# Reading a Binding Surface, One Mutation at a Time

The target is a PD-(D/E)XK endonuclease-like domain-containing protein from Pseudomonadota, part of a broad superfamily that includes many DNA-cutting enzymes. The sequence used here may be just one domain of it.

Target sequence: MVNVAPWSFSKIKSFEQCPKQFYHEKILKEYPFVPTQATIYGNAFHKAAELYIKDGTALPDEFQFAQEFLDKLADKRGVKFCERKMGITEDLKACGFYDKRVWFRGIADLLIVDVLGDVAWIVDYKTSKSSKHADKGQLELMALAAFAHFPEIKKVRAGLVFVLVNDLVNHTYTEHDKGDLWEKWIGKFNNMKEAAGADTWNARPNGLCRRHCPVVECIHNGANA

The binder is a 63-residue minibinder, and it starts out like this.

Starting binder: MEKKERVIITKEQFELVRKKQPEIVNDPENLRKFKEAKGDEVNIALTEEQAIKLLKLFKKHGY

The predicted pose of the binder on its target:
Amino acid sequence: MVNVAPWSFSKIKSFEQCPKQFYHEKILKEYPFVPTQATIYGNAFHKAAELYIKDGTALPDEFQFAQEFLDKLADKRGVKFCERKMGITEDLKACGFYDKRVWFRGIADLLIVDVLGDVAWIVDYKTSKSSKHADKGQLELMALAAFAHFPEIKKVRAGLVFVLVNDLVNHTYTEHDKGDLWEKWIGKFNNMKEAAGADTWNARPNGLCRRHCPVVECIHNGANA
Amino acid sequence: MEKKERVIITKEQFELVRKKQPEIVNDPENLRKFKEAKGDEVNIALTEEQAIKLLKLFKKHGY
């Protein structure tokens, strides 16, 4: 029986995009990750932003466009956590990221906990060239993790910041949102768990099949057109 | 083994912790980071439990 925990936002997104591709890439691991120019650029930006906020390390020339934005984040009131790793157990309690009981994992690019305001700020940097299909699900899960890890906060203000196009996709979550959000995400995880239990990984044709899906044996793959 | 993470606070907050609950930050690395910090903030290493205690202390004292 295939175990699909611990899971993350990206794991659920991958499964929902195409269970067959998810199976071949994440379960069978037949197609190792190959960095692209976009992923290399994104990782470099995240590291530069982390070091700048954490240590004041000067931004590389290519990322100096983000200086003013990162300065505004650095000036926010609260205790700052860069690259904050958060685990959640199956009974929805906070745990260590590498705890043997971990069921869900999330990483916040920047988390600021303002205990005087009973609020946490979550920022996720996006280096994509468009915000058109931003998915707030990432913010929902990070808010749920923050509420579990910092029980004194009553509100999470979370944002996806698209640094190349100066756009913000955000939402404010309260502690009263937790029940509905956990019901939603537990449902999504259970769909993946049920597919694993039935050993059934259906193809879901999508825009990636033509040029991006590595599963060449799939009838929908562009190699078989 | 308990993992530590980097946490950023103000120097004023650091001094409050040293006065009220010094065991949170009294290790040599954190004391060195405080001495070496050039701006108003210091980057310290704390376990998750230490960070929670620090946040509770700040709320209690209005920091």
């Amino acid at each position: 029986m295939v175990n699909v925990a611990p899971w993350s936002f990206s794991k659920i997104k991958s499964f929902e995009q195409c269970p067959k591709q998810f199976y071949h890439e994440k379960i069978l691991k037949e197609y190792p990750f190959v960095p692209t120019q976009a992923t290399i650029y994104g990782n470099a930006f995240h590291k530069a932003a982390e070091l700048y906020i954490k240590d004041g390390t000067a931004l590389p020339d290519e990322f100096q466009f983000a200086q003013e934005f990162l300065d505004k984040l650095a000036d926010k009131r609260g205790v700052k956590f860069c690259e904050r790793k958060m685990g959640i157990t199956e009974d929805l309690k906070a745990c260590g990221f590498y705890d043997k009981r971990v069921w869900f994992r999330g990483i916040a690019d920047l988390l600021i906990v303002d205990v005087l305001g009973d609020v946490a700020w979550i920022v996720d940097y996006k280096t994509s060239k468009s915000s058109k299909h931003a998915d707030k699900g990432q913010l929902e899960l990070m808010a749920l993790a923050a509420f579990a890890h910092f029980p004194e906060i009553k509100k999470v203000r979370a944002g996806l910041v698209f640094v190349l196009v100066n756009d913000l996709v955000n939402h404010t979550y309260t502690e009263h949102d937790k029940g509905d959000l956990w019901e939603k995400w537990i449902g999504k995880f259970n769909n993946m768990k049920e597919a694993a239990g039935a050993d059934t990984w259906n193809a879901r044709p999508n825009g990636l099949c033509r040029r991006h899906c590595p599963v060449v044996e799939c009838i929908h793959n562009g190699a078989n057109a | 083994m308990e993992k530590k993470e980097r946490v950023i606070i103000t120097k004023e907050q650091f001094e409050l912790v040293r006065k009220k609950q010094p065991e949170i930050v009294n290790d040599p690395e954190n004391l060195r980071k405080f001495k070496e910090a050039k701006g108003d903030e210091v980057n310290i290493a704390l376990t998750e439990e230490q960070a929670i205690k620090l946040l509770k202390l700040f709320k209690k004292h209005g920091y």

The site mixes greasy and charged surface. On the target, Val79, Phe81, Val113, Val115 and Phe150 offer hydrophobic contacts, while Lys54, Lys80, Arg84 and Asp118 supply charge. The binder meets them mainly with its first strand, where Ile8 pairs backbone to backbone with target Lys80, and its last helix, where Leu55 sits among the hydrophobic residues.

Both the structures and the binding outcomes here are computed from models of the two proteins together, not measured. Each design changes the current lead, and replaces it only if it is predicted to do better.

## Ile8→Val

Ile8, on the binder's first strand, packs on target Ile53, Lys54 and Lys80 and shares a backbone hydrogen bond with Lys80. Does Ile8→Val weaken or strengthen the association of the binder with the target?

Neither, by prediction: it comes out about the same, and the lead stays as it is. Val8 packs on Lys76 and Arg77 instead, and its backbone bonds to Gly78. The two side chains are similarly greasy and differ little in size, which may be why the swap is tolerated.

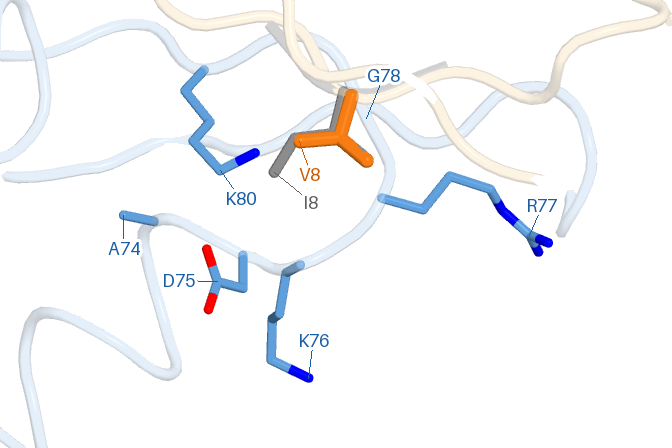
Close-up of Ile8→Val, with the old side chain gray, the new one orange and target residues Ala74, Asp75, Lys76, Arg77, Gly78 and Lys80 blue; the old binder is laid onto the new pose. These views use one predicted model apiece and draw its polar contacts as dashes; the description keeps to bonds found in a majority of the models.

## Glu41→Arg

Glu41, on the binder's second strand, forms a salt bridge with target Lys80. How does a design with Glu41→Arg bind compared with the current lead?

Much more tightly, the model predicts, and it becomes the current lead. The salt bridge goes, but the Arg41 side chain now hydrogen-bonds to the target backbone at Tyr52 and Ile53. Arginine's length and hydrogen-bonding capacity probably suit this spot. Elsewhere, the binder's Ile52 gains packing on target Phe150.

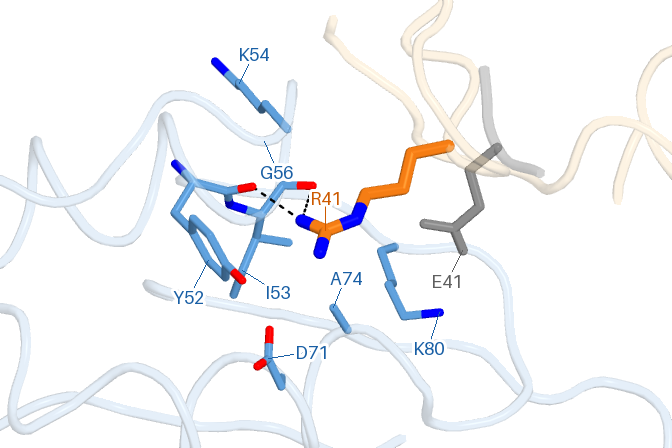
Close-up of Glu41→Arg, with target residues Tyr52, Ile53, Lys54, Gly56, Asp71, Ala74 and Lys80.

## Gly62→Pro

Gly62 lies in the binder's C-terminal loop, only grazing target Leu116. Does Gly62→Pro show enhanced affinity over the current lead?

No, the predicted affinity is diminished, and the lead is unchanged. Yet Pro62 packs properly on Leu116, a contact that looks like a gain. The contacts don't explain this result.

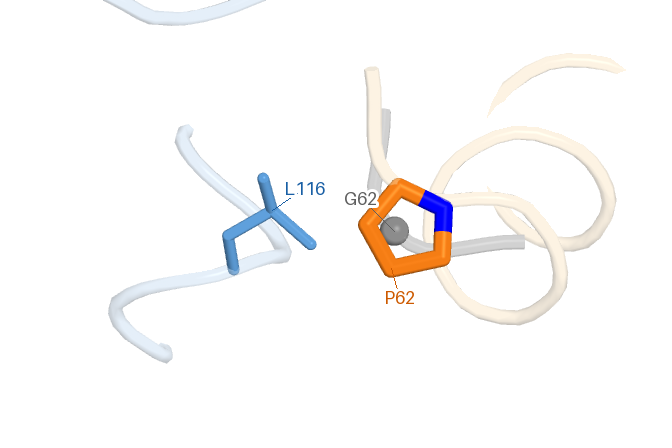
Close-up of Gly62→Pro, with target residue Leu116.

## Gly62→Leu

The same glycine, with the same faint touch on Leu116, can also take a larger greasy side chain. So, Gly62→Leu: good idea or bad idea for binding?

Bad idea, according to the model: predicted binding drops a long way, and the lead stays. Leu62 also packs on Leu116, just as proline did, so the contacts again leave the loss unexplained. An added hydrophobic contact is evidently no guarantee of a better prediction.

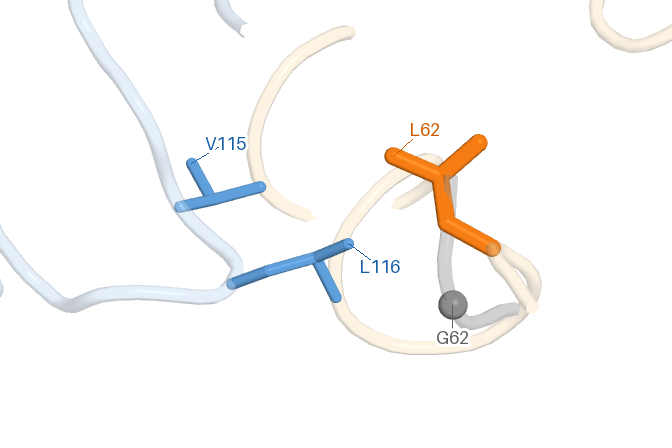
Close-up of Gly62→Leu, with target residues Val115 and Leu116.

## Glu36→Asn/Ala51→Arg

Glu36, on the binder's third helix, has no steady contact with the target. Ala51, on the fourth, packs on target Phe81. What does changing both do to affinity for the target?

It raises it, by prediction, and this design becomes the current lead. Asn36 still touches nothing steadily. Arg51 packs on Phe81 and also reaches Phe150, despite lying close to the like-charged Arg84. Its longer side chain may be what helps, though the two mutations came together. There is a price: the binder's Glu48 loses its salt bridge with Arg84 and its hydrogen bond to His149.

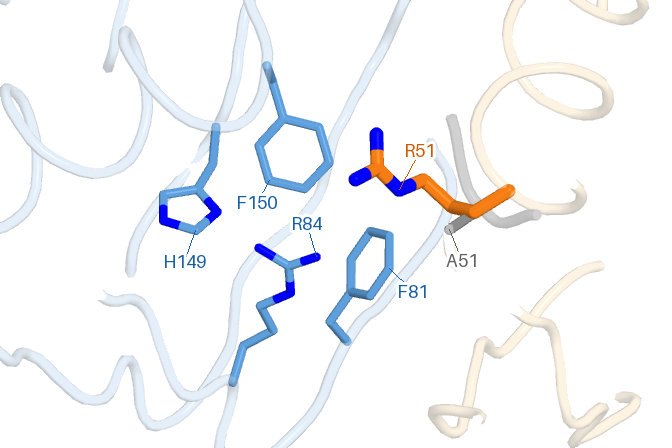
Close-up of Ala51→Arg, with target residues Phe81, Arg84, His149 and Phe150.

## Glu5→Asn/Leu55→Val

Glu5, on the first strand, packs on target Phe81 and forms a salt bridge with Arg84. Leu55, on the last helix, packs on Val79, Val115 and Phe150. Is a design with both mutations going to bind the target worse?

Yes, far worse by prediction, so the lead holds. The model can't settle on a reliable placement, which leaves no new contacts to read. Asparagine has no charge to pair with Arg84 and valine is smaller than leucine, so either change could plausibly hurt.

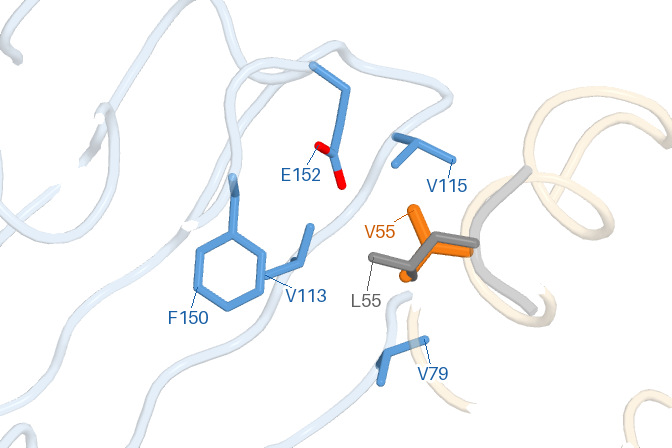
Close-up of Leu55→Val, with target residues Val79, Val113, Val115, Phe150 and Glu152.

## Val7→Ser/Leu55→Gln

Val7, on the first strand, packs on target Val79 and Phe81, and Leu55 does the same on Val79, Val115 and Phe150. Does making both polar weaken or strengthen the association?

It weakens it greatly, the model predicts, and the lead remains. Once more the complex has no trustworthy pose. Polar side chains are a poor match for a hydrophobic patch, a likely reason for the drop, but the pair can't be split into separate effects.

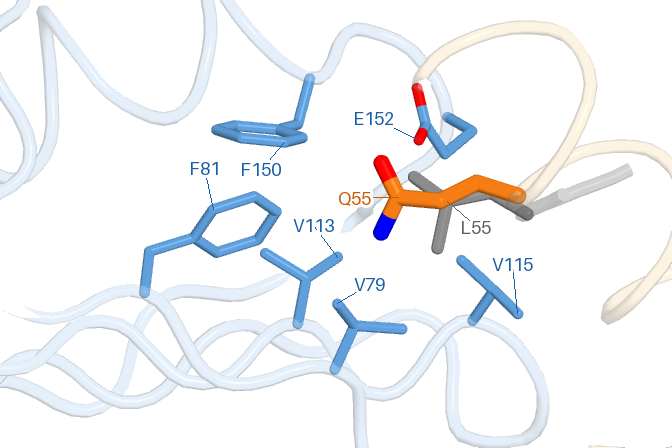
Close-up of Leu55→Gln, with target residues Val79, Phe81, Val113, Val115, Phe150 and Glu152.

## Lys3→Trp/Ile9→Val

Lys3, in the loop before the first strand, makes no steady contact in the current lead. Ile9, on that strand, packs on target Val79. How does the double mutant bind by comparison?

Much more weakly, by prediction; the lead is kept. Trp3 finds packing on Cys95 and Gly96, but Val9 hardly reaches Val79. Other contacts shift as well: Arg51 gains a salt bridge with Glu152, while Arg6 loses its packing on Lys54. The smaller valine may fill its spot less well, though tryptophan's share is unknown.

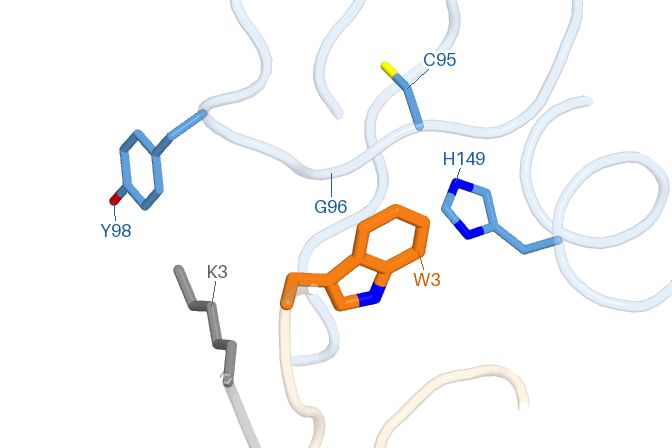
Close-up of Lys3→Trp, with target residues Cys95, Gly96, Tyr98 and His149.

## Ile8→Val/Ile9→Lys

Ile8 packs on target Lys54 and Lys80 and pairs with Lys80 through its backbone, while Ile9 packs on Val79. Does changing both enhance affinity over the current lead?

No, it is predicted to be strongly diminished, and the lead stands. The pose is too uncertain to read contacts from. Since Ile8→Val alone was about neutral in an earlier background, suspicion falls on Lys9, which puts a charge where a greasy side chain met Val79.

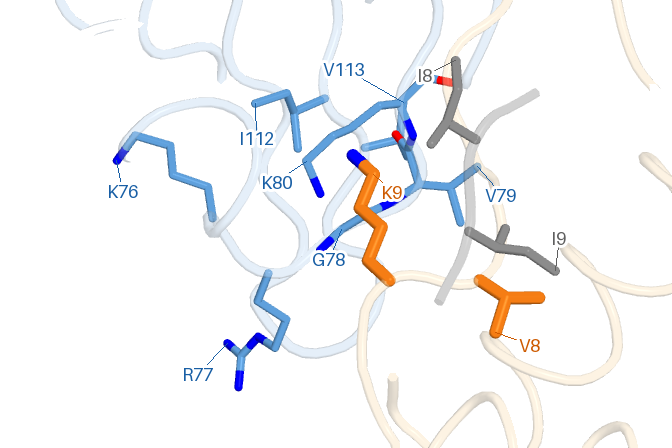
Close-up of Ile8→Val/Ile9→Lys, laid onto the earlier design's pose, with target residues Lys76, Arg77, Gly78, Val79, Lys80, Ile112 and Val113.

## Gln13→Met/Gly62→Pro

Gln13, on the first helix, has no steady target contact, and Gly62 still only brushes Leu116. Proline returns here in a changed background, with a partner. Good idea or bad idea for binding?

Good idea, says the model: predicted affinity rises, and this becomes the current lead. Met13 just grazes Gly78 and Val79, and Pro62 packs on Leu116. Farther off, Arg41 gains a salt bridge with target Asp71 and the binder's Tyr63 packs on Arg77. Proline alone did worse earlier, so the gain may depend on methionine, the new background or both.

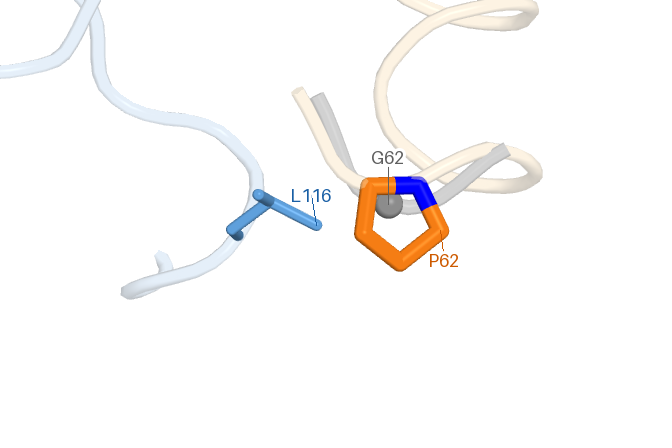
Close-up of Gly62→Pro in the design that also carries Gln13→Met, with target residue Leu116.

## Arg51→His

Arg51 packs on target Phe81 and Phe150, close to Arg84. What does Arg51→His do to affinity for the target?

It reduces it, by prediction, and the lead stays put. His51 keeps Phe81 but loses Phe150, probably because its side chain is shorter. Glu5 gains some packing on Arg84, which doesn't make up the difference.

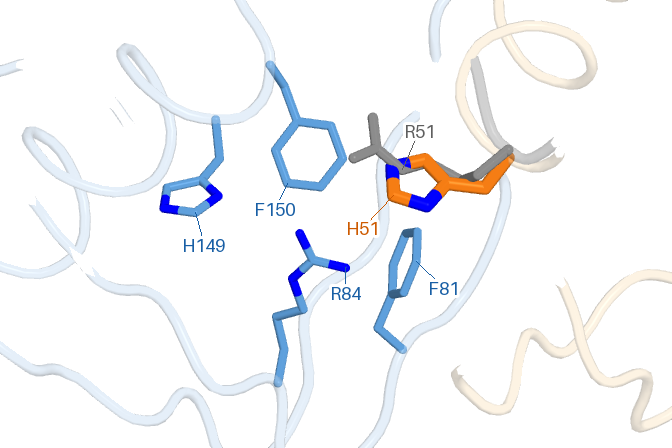
Close-up of Arg51→His, with target residues Phe81, Arg84, His149 and Phe150.

## Arg41→Ala/Tyr63→Leu

Arg41 packs on target Tyr52, hydrogen-bonds to its backbone and forms a salt bridge with Asp71. Tyr63, the binder's last residue, packs on Arg77, Gly78 and Leu116 and hydrogen-bonds to Asp114. Is the double mutant going to bind worse?

Yes, worse by prediction, and the lead is retained. Ala41 scarcely meets Ile53 and Lys54, and Leu63 has no steady contact. Neither replacement can make the polar contacts of the original, a likely cost, but how it divides between them is unclear.

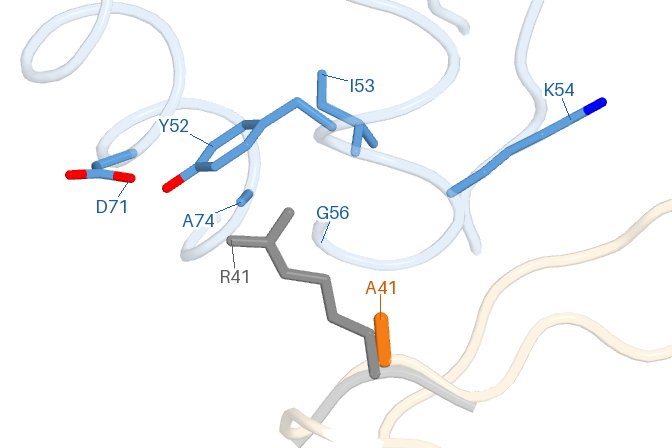
Close-up of Arg41→Ala, with target residues Tyr52, Ile53, Lys54, Gly56, Asp71 and Ala74.

## Met13→Phe/Tyr63→Ala

Met13 lightly touches target Gly78 and Val79, and Tyr63 has the packing and the Asp114 hydrogen bond just described. Does this pair weaken or strengthen the association?

It weakens it sharply, the model predicts, leaving the lead in place. Neither Phe13 nor Ala63 holds a steady contact, and Arg41 loses its salt bridge with Asp71. Alanine is too small to replace what tyrosine did, which probably contributes; the part played by Phe13 can't be separated.

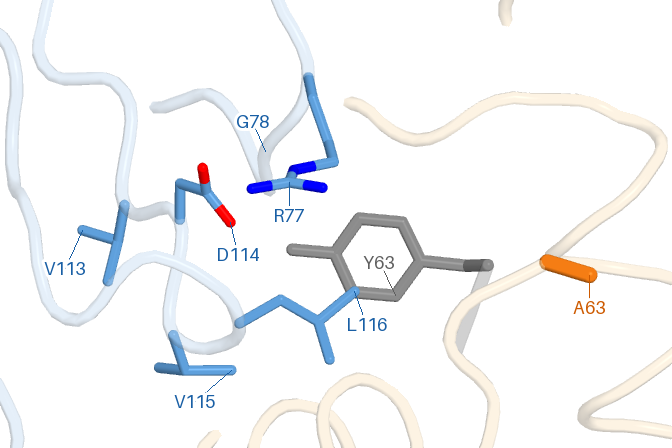
Close-up of Tyr63→Ala, with target residues Arg77, Gly78, Val113, Asp114, Val115 and Leu116.

## Tyr63→Trp

Here Tyr63, with its packing on Arg77, Gly78 and Leu116 and its hydrogen bond to Asp114, changes alone to a larger aromatic. How does this design bind compared with the current lead?

More weakly, by prediction, so the lead is unchanged. Trp63 still packs on Arg77 and Leu116, but the contact with Gly78 and the hydrogen bond to Asp114 are gone. Losing that bond is a plausible reason.

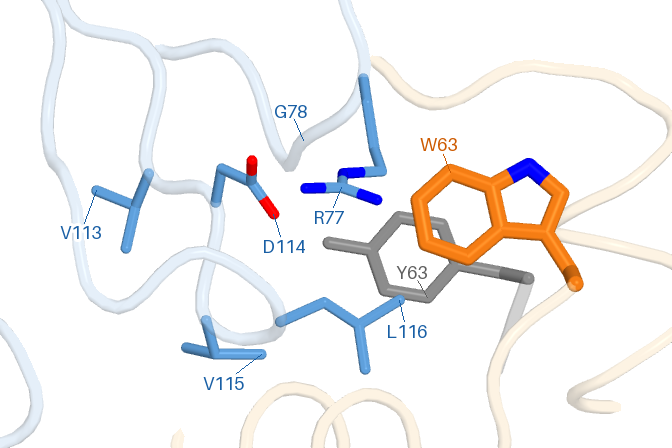
Close-up of Tyr63→Trp, with target residues Arg77, Gly78, Val113, Asp114, Val115 and Leu116.

## Arg41→Glu

This puts the starting residue back at position 41, where Arg41 now contacts Tyr52 and pairs with Asp71. Does it show enhanced affinity over the current lead?

No, the predicted affinity is greatly diminished, and the lead stays. The whole pose shifts, Glu41 barely meets Arg77, and Leu54 and Tyr63 lose packing. A negative side chain can't form a salt bridge with Asp71 and would tend to be repelled by it, which may be part of the cause.

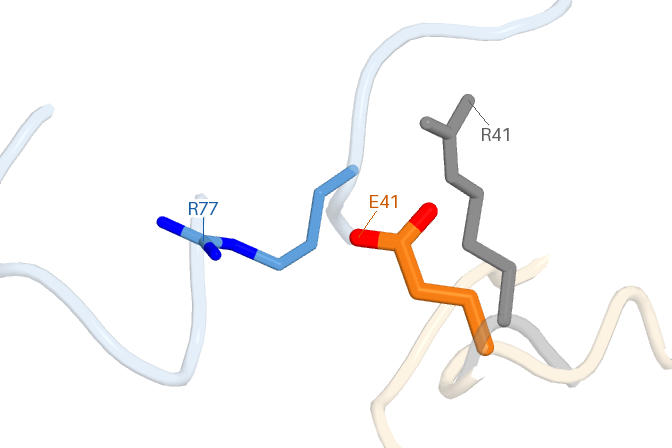
Close-up of Arg41→Glu, with the old binder laid onto the new pose and target residue Arg77.

## Lys59→Tyr/Tyr63→Leu

Lys59, on the last helix, packs on target Val115, hydrogen-bonds to its backbone and forms a salt bridge with Asp118. Tyr63 makes its usual contacts with Arg77, Gly78, Leu116 and Asp114. Good idea or bad idea, changing both?

Bad idea, by the model's reckoning: predicted binding falls steeply, and the lead is kept. No dependable pose emerges. Tyrosine lacks the positive charge that paired with Asp118, a probable loss, but Leu63 may share the blame.

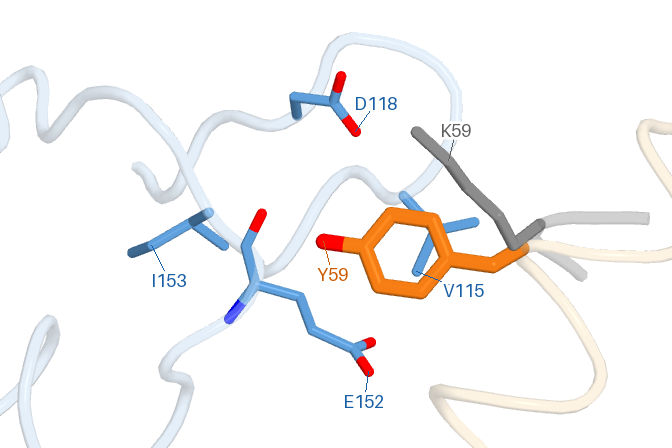
Close-up of Lys59→Tyr, with target residues Val115, Asp118, Glu152 and Ile153.

## The best design

The best design overall is the one that brought in Gln13→Met/Gly62→Pro, on top of Glu41→Arg and Glu36→Asn/Ala51→Arg. It is predicted to bind far better than the starting binder, and its modeled interface is confident.

Best binder: MEKKERVIITKEMFELVRKKQPEIVNDPENLRKFKNAKGDRVNIALTEEQRIKLLKLFKKHPY

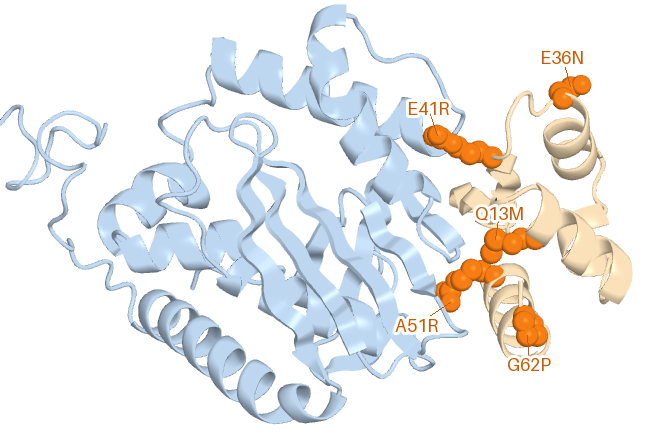
The whole final complex, with the target pale blue, the binder pale orange and the side chains that differ from the start shown as orange spheres.

## What this target wants from a binder

The predictions favor a hydrophobic core with well-placed charge around it. At the core, Leu55 and the first-strand residues Val7 and Ile9 face Val79, Phe81 and their neighbors. Every design that altered them did far worse, though always with a second mutation present. Position 8 looks more forgiving, since valine alone was about neutral.

Position 41 gives the clearest lesson. It favors arginine, which can reach the backbone around Tyr52 and pair with Asp71; glutamate is the residue to avoid. Position 51 favors arginine over histidine, probably for its reach to Phe150. Lys59 and Glu5 look worth keeping for their salt bridges with Asp118 and Arg84, but each was tested only alongside another change.

At the C-terminus, tyrosine is favored at position 63, where it combines packing with a hydrogen bond to Asp114; even tryptophan falls short. Position 62 calls for caution: leucine does badly, and proline helps only in the company of other changes. Contact with Leu116 alone is a poor guide there.